User: The target is a carrier domain-containing protein from Pseudomonadota: MPHLEAVKHILSTTLGLGRQALDAETPLLGSIPELDSMAVVNVITALEGHFGIAVADDEIHARHFSTVATLAEFVREKLR

The starting antibody Fv, numbered sequentially along its heavy chain (HC) and light chain (LC), is: VH: QITLKESGPTLVKPTQTLTLTCTVSGFSLTSNDVHWIRQPPGKALEWLGVILRSGKKFYNAAFMSRLTITKDNSKNQVVLTMNNMDPVDTATYYCARTIPGEPWFDYWGQGTLVTVSS VL: DIQMTQSPSSLSASVGDRVTITCKASQDIFINVAWYQQKPGKAPKLLIYDASNRATGVPDRFSGSGYGTDFTFTISSLQPEDIATYFCQQTTQLPRTFGQGTKLEIK

In silico complex, binder last:
């Protein structure tokens, strides 16, 4: 899965988690208490800065934050 | 062959506006991002900003009040405009490419020295 | 902003020597570092990305390593054409920031 490790690092640093806490299948929204609505904004901002992508507010959906893998897939789609 | 080339004035007076054009070849501005970076004499490189393939722009906060980056995809041109130039802005100005998702600069223009002096 | 602190600022070595340059980030940047070679009067050339991957066409003598905040760039056997300034860049966030550079000379 392209970008998976970079997305894990962004999640870990933004949420204050250990690097080994996350795998592709790790559930995110609703499962990690650190991932509140402000944290979602901060994660998106960090993804924009790292990958050089633009994410409009209406492009962000809960399904993108289901797992680490679904967030990495969202990044892949924005880079297409 | 992928190339970027900066063009514009080499001498600017204080308070004037600098306009530089980056002309690209061998890749499309609809598929790639172009950045502006400068290097003051004897100092580290400073990132100024980027225009993404989508047309979205990000600027370094230190310069954002004075910077505009625009592009024309059909002319293969990216334009830097920097207002209110000062002698401390004397530098070599580069444009450089990133492929989306790859945040390193794989191709650079040769650079153009801009001197800001009375 | 992430500061990149590079050392040494200058270095003199003989042909065939192993050369090591270090870069320290002011915060954890994972593997998000690139290394460039810049010869006098010329644009930078990308050598290493993501800490350890050589860019296309870059000779095997150039390598990189590191993780977190501490990064190393190595020339395994210095060649005469390697005279240049070398610098690191963090690729984690905007603004992109650069080390001040290491001027490499052959004695």
């Amino acid at each position: 899965m392209p970008h998976l490790e970079a997305v894990k690092h962004i999640l870990s640093t933004t949420l204050g988690l250990g690097r080994q806490a996350l795998d592709a299948e790790t559930p995110l929204l609703g499962s990690i208490p650190e991932l509140d609505s402000m944290a979602v904004v901060n994660v998106i901002t960090a993804l924009e800065g790292h990958f050089g992508i633009a994410v409009a507010d209406d492009e962000i959906h809960a399904r993108h934050f289901s797992t680490v893998a679904t967030l990495a897939e969202f990044v892949r789609e924005k880079l297409r | 062959q992928i190339t970027l080339k900066e063009s514009g004035p080499t001498l600017v007076k204080p308070t004037q506006t600098l306009t530089l054009t980056c002309t690209v070849s061998g890749f499309s501005l609809t598929s790639n991002d172009v950045h502006w970076i400068r290097q003051p004499p004897g100092k580290a490189l400073e990132w100024l900003g980027v225009i993404l393939r989508s047309g979205k722009k990000f600027y370094n906060a230190a310069f954002m009040s004075r910077l505009t980056i625009t592009k024309d995809n059909s002319k293969n041109q990216v334009v830097l405009t920097m207002n209110n130039m000062d002698p401390v802005d004397t530098a070599t100005y580069y444009c450089a490419r990133t492929i989306p998702g790859e945040p390193w600069f794989d191709y650079w223009g040769q650079g153009t020295l801009v001197t800001v002096s009375s | 902003d992430i500061q990149m602190t590079q050392s040494p600022s200058s270095l003199s070595a003989s042909v065939g020597d192993r050369v090591t340059i270090t870069c320290k980030a002011s915060q954890d940047i994972f593997i998000n570092v690139a290394w460039y070679q810049q010869k006098p009067g010329k644009a930078p050339k990308l050598l290493i990305y993501d800490a350890s991957n050589r860019a296309t066409g870059v000779p095997d003598r150039f390598s990189g390593s590191g993780y977190g905040t501490d990064f190393t760039f190595t020339i395994s056997s210095l060649q005469p054409e390697d005279i240049a300034t070398y610098f690191c860049q963090q690729t984690t966030q905007l603004p992109r920031t650069f080390g001040q550079g290491t001027k490499l000379e052959i004695k």

All structures and binding outcomes here are computed predictions, not assay results.

LC Asn32, in CDR-L1, only grazes target His9 and His50. Where does LC Asn32Phe stand relative to the starting design?

Expert: Ahead in predicted binding, so it is carried forward. Phe32 packs against target Ala6, His9 and His50, although LC Asp28 loses its hydrogen bond to target His9. The ring probably covers a helical surface that the smaller asparagine leaves open.

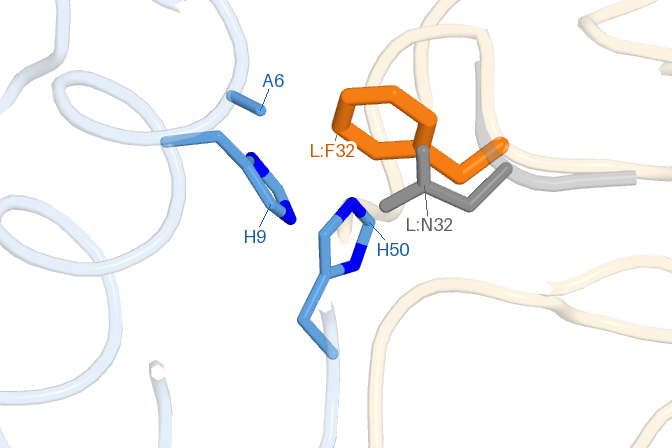
LC Asn32Phe is shown with the old side chain gray, the new one orange, and target Ala6, His9 and His50 blue. Only one of the repeated predictions is pictured each time, with dashes for its possible hydrogen bonds; the text follows the consensus of the predictions, so the two can differ.

User: HC Gly101, in CDR-H3, shares a backbone-to-backbone hydrogen bond with target Phe51. Should HC Gly101Met bind worse than the best design so far?

Expert: Yes, it is predicted to be far worse. Methionine reaches target His3, Phe51, Val75 and Leu79, but the backbone bond disappears. Glycine likely allows a close approach that added hydrophobic contact cannot make up for, and it stays.

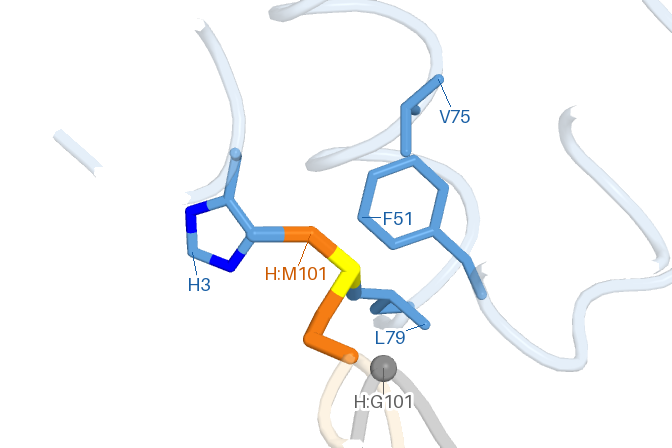
HC Gly101Met is shown with target His3, Phe51, Val75 and Leu79.

User: LC Arg96, in CDR-L3, hydrogen-bonds to the backbone of target Gly49 and His50. Is binding stronger or weaker with LC Arg96Tyr?

Expert: Weaker, as modelled, so arginine stays. Tyrosine keeps only the bond to target Gly49. Its hydroxyl probably cannot bridge neighbouring carbonyls at this helix end as arginine's guanidinium group can.

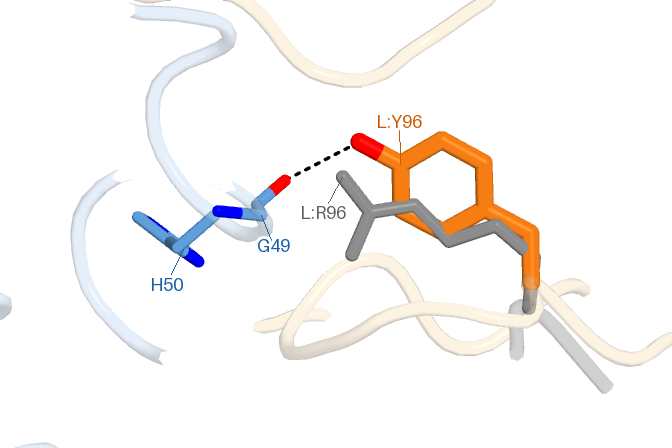
LC Arg96Tyr is shown with target Gly49 and His50.

User: HC Phe58, in CDR-H2, rests against target Glu48. Is binding better after HC Phe58Trp, or not?

Expert: Predicted binding is about unchanged, and phenylalanine is retained. Tryptophan lies against the same glutamate, so its larger ring system seems to add little.

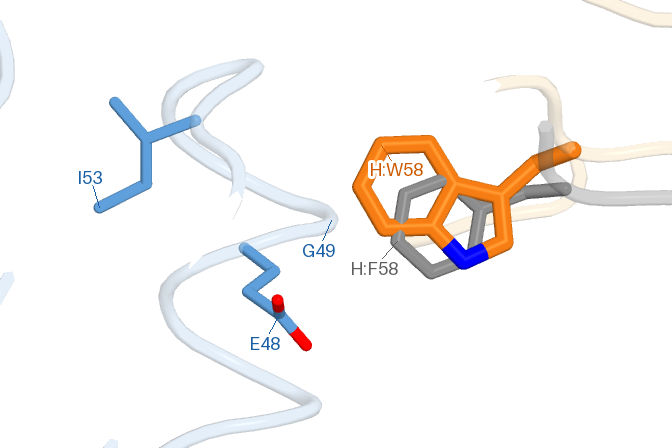
HC Phe58Trp is shown with target Glu48, Gly49 and Ile53.

User: HC Pro100, in CDR-H3, lightly brushes target Phe51, Gly52 and Leu79. Following HC Pro100Leu, how does the binder compare with the best design so far?

Expert: It is expected to bind far worse and is dropped. The variant cannot be placed reliably on the target, so its contacts are unknown. Proline's restricted backbone may hold the loop in shape.

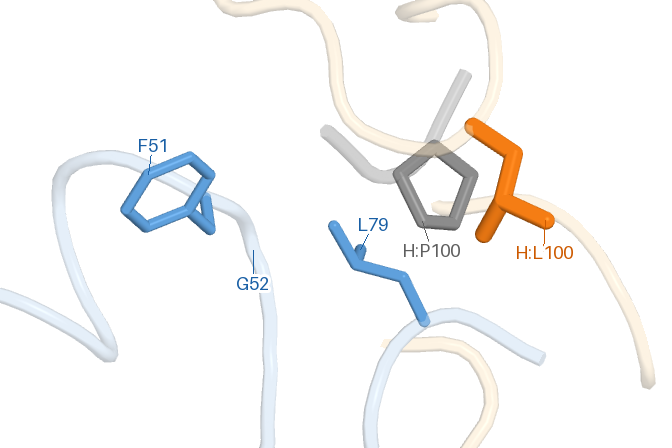
HC Pro100Leu is laid onto the earlier design's pose beside target Phe51, Gly52 and Leu79.

User: At that same lightly touching proline, does binding get worse or better with HC Pro100Val?

Expert: Far worse, by prediction, so proline stays. Valine packs against target Leu79, but HC Gly101 loses its backbone bond to target Phe51. HC Arg53 also trades its bond to the target backbone at Lys78 for one at Gly52. This suggests that proline positions the neighbouring glycine.

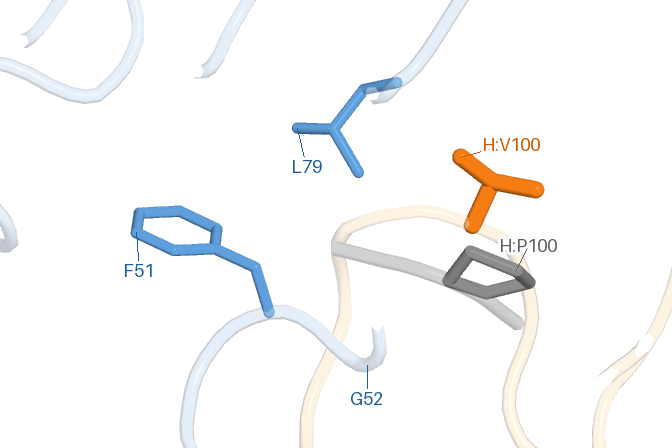
HC Pro100Val is shown with target Phe51, Gly52 and Leu79.

User: HC Pro103, also in CDR-H3, has only marginal contact with target His50. Where does HC Pro103Ala stand against the best design so far?

Expert: About level in computed binding, and it is not adopted. Alanine likewise skims target His50. HC Arg53 gains a hydrogen bond to the backbone of target Gly52, and LC Thr92 gains one to target His50. Meanwhile, HC Lys56 loses its salt bridge with target Glu48, and LC Thr91 its backbone bond to target His50. These shifts may roughly cancel.

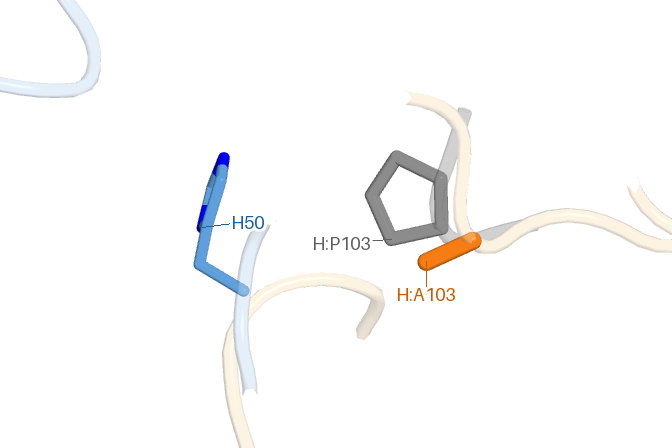
HC Pro103Ala is shown with target His50.

User: HC Leu52, in CDR-H2, sits against target Gly52 and Ile53. Should HC Leu52Met bind worse?

Expert: Yes, the prediction is worse, so leucine remains. Methionine keeps those contacts and adds target Ala54, so the contacts do not explain the loss. Its greater flexibility may carry a cost.

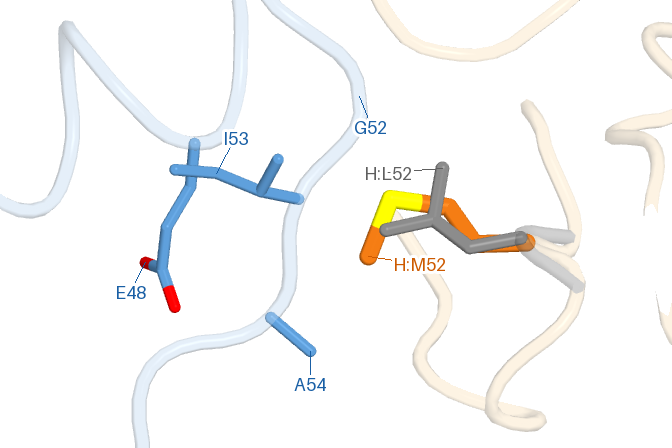
HC Leu52Met is shown with target Glu48, Gly52, Ile53 and Ala54.

User: HC Pro100Phe puts an aromatic ring where proline grazes target Phe51, Gly52 and Leu79. Stronger or weaker?

Expert: Far weaker in the prediction, and it is set aside. No dependable binding arrangement emerges. As with leucine and valine, losing proline's backbone constraint is a plausible cause.

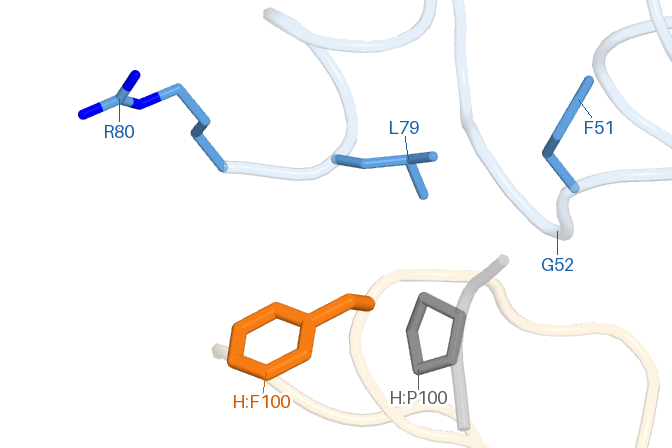
HC Pro100Phe is shown with target Phe51, Gly52, Leu79 and Arg80.

User: HC Arg53, in CDR-H2, currently hydrogen-bonds to the backbone of target Lys78. Is binding better after HC Arg53Ile, or not?

Expert: No, modelled binding is worse, and arginine is kept. Isoleucine makes no lasting target contact, presumably because it is short and its side chain cannot donate hydrogen bonds.

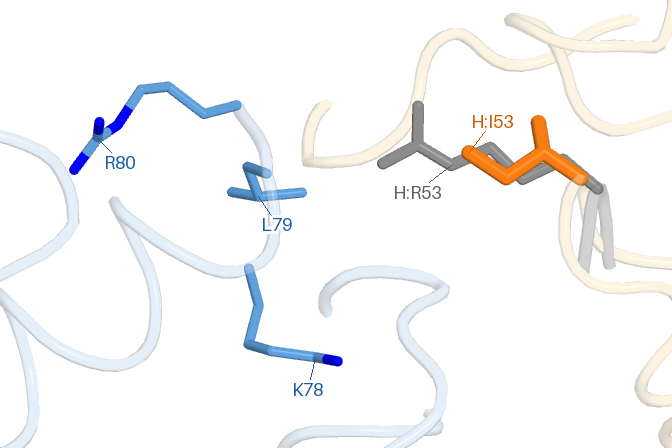
HC Arg53Ile is shown with target Lys78, Leu79 and Arg80.

User: HC Glu102, in CDR-H3, has no consistent contact with the target. Following HC Glu102Ala, how does the binder compare?

Expert: It is predicted to bind better, and the change joins LC Asn32Phe in the best design so far. Alanine makes no consistent contact either, so contacts offer no explanation. Removing the charge might ease burial of the loop or favor its bound shape.

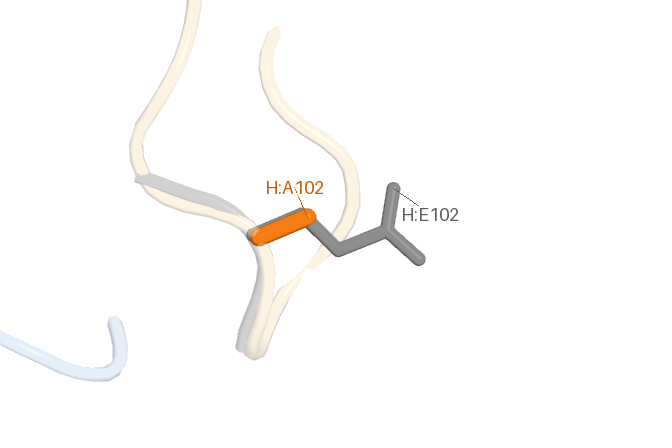
HC Glu102Ala is shown with no target residue near enough to draw.

User: With that alanine in place, HC Pro100Tyr replaces the proline that skims target Phe51, Gly52 and Leu79. Does binding get worse or better?

Expert: Far worse, as computed, so proline stays. The variant's position on the target is uncertain. With aliphatic and aromatic replacements all faring poorly, proline probably matters through loop geometry more than direct contact.

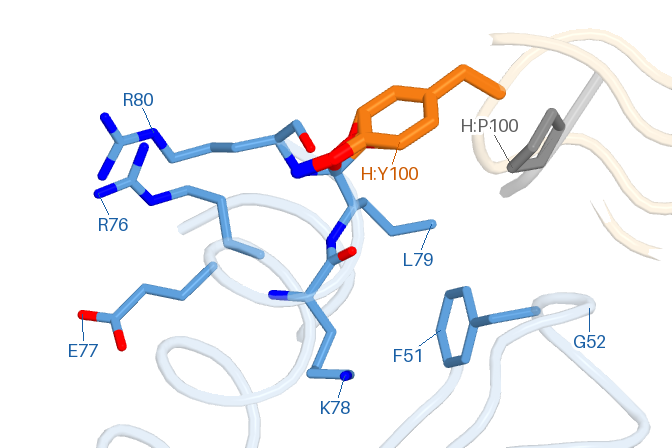
HC Pro100Tyr is shown with target Phe51, Gly52 and Arg76 through Arg80.

User: HC Phe58His changes the ring lying against target Glu48. Where does this variant stand relative to the best design so far?

Expert: Behind in predicted binding, and it is dropped. Histidine hardly reaches target Glu48, although LC Thr92 gains a hydrogen bond to target His9. Since tryptophan is tolerated, this position seems to need a sizeable, mostly nonpolar ring.

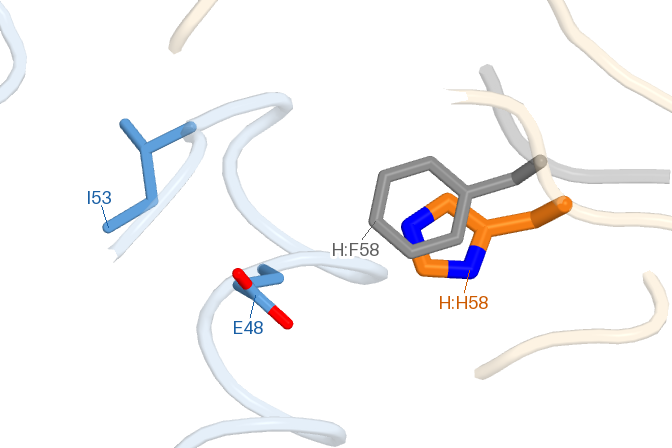
HC Phe58His is shown with target Glu48 and Ile53.

User: HC Asp33, in CDR-H1, makes only faint contact with target Gly52. Should HC Asp33Asn bind worse?

Expert: No, it is expected to bind better, and it is carried forward. Asn33 hydrogen-bonds to the backbone of target Gly52, and HC Leu52 extends its packing to target Ala54. The likely reason is that an amide can donate a hydrogen bond to a carbonyl, which the similarly sized carboxylate cannot.

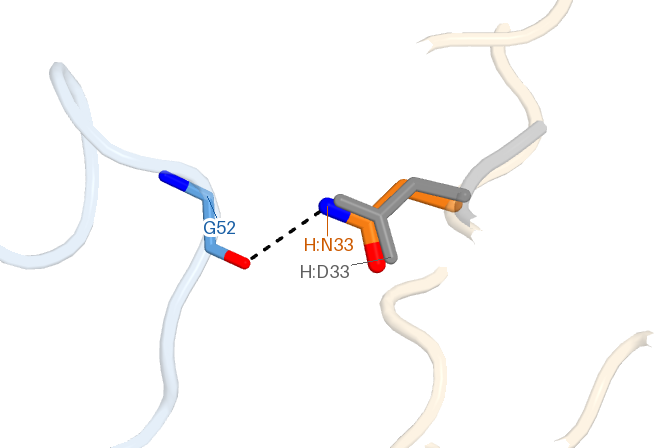
HC Asp33Asn is shown with target Gly52.

User: HC Arg53 now hydrogen-bonds to the backbone of target Lys78 and Arg80. Is HC Arg53Leu stronger or weaker?

Expert: Far weaker, as modelled, so arginine remains. Leucine loses those bonds and merely brushes target Gly52, while LC Phe30 loses its packing against target Arg19. Like isoleucine, leucine apparently lacks the reach and donor groups to hold the target's C-terminus.

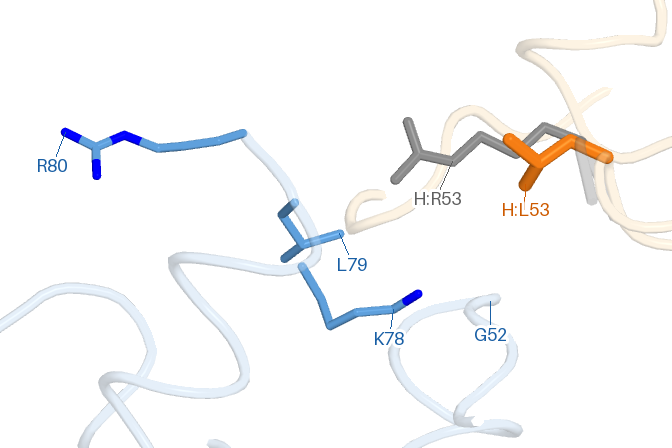
HC Arg53Leu is shown with target Gly52, Lys78, Leu79 and Arg80.

User: Which design is best overall?

Expert: The one combining LC Asn32Phe, HC Glu102Ala and HC Asp33Asn. It is predicted to bind far better than the starting design, with a confidently modelled interface.

Its sequence is: VH: QITLKESGPTLVKPTQTLTLTCTVSGFSLTSNNVHWIRQPPGKALEWLGVILRSGKKFYNAAFMSRLTITKDNSKNQVVLTMNNMDPVDTATYYCARTIPGAPWFDYWGQGTLVTVSS VL: DIQMTQSPSSLSASVGDRVTITCKASQDIFIFVAWYQQKPGKAPKLLIYDASNRATGVPDRFSGSGYGTDFTFTISSLQPEDIATYFCQQTTQLPRTFGQGTKLEIK

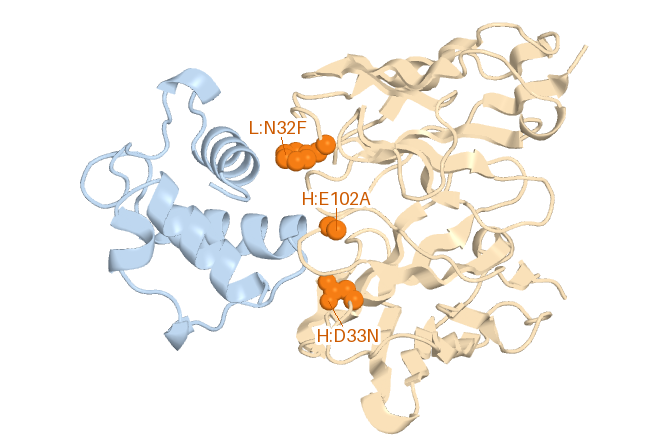
The whole final complex is shown with the target pale blue, the binder pale orange and the changed side chains as orange spheres.

User: What does this target want from a binder?

Expert: The predictions favor hydrogen bonds to exposed backbone where the target's helices end. Target Gly49 through Gly52 are held by LC Arg96, the backbone of HC Gly101 and a neutral amide at HC Asn33. HC Arg53 supplies a long donor side chain for target Lys78 and Arg80.

Around these bonds, they favor aromatic packing: LC Phe32 on target Ala6, His9 and His50, and phenylalanine or tryptophan at HC position 58 on target Glu48. HC Leu52 suits the target loop from Gly52 to Ala54. In CDR-H3, they prefer proline, glycine and alanine at HC positions 100 to 102, while HC Pro103 tolerates alanine.

Other modelled contacts come from positions that no variant tests. HC Lys56 forms a salt bridge with target Glu48, and LC Asp28, Phe30 and Tyr67 gather around target Arg19. LC Thr91 and Thr92 bond to target His50, and LC Leu94 covers target Gly49.

The predictions argue against replacing HC Pro100 or Gly101, putting aliphatic residues at HC Arg53, and making LC Arg96Tyr, HC Phe58His or HC Leu52Met. Touching more of the target is not enough, especially when it costs a backbone hydrogen bond.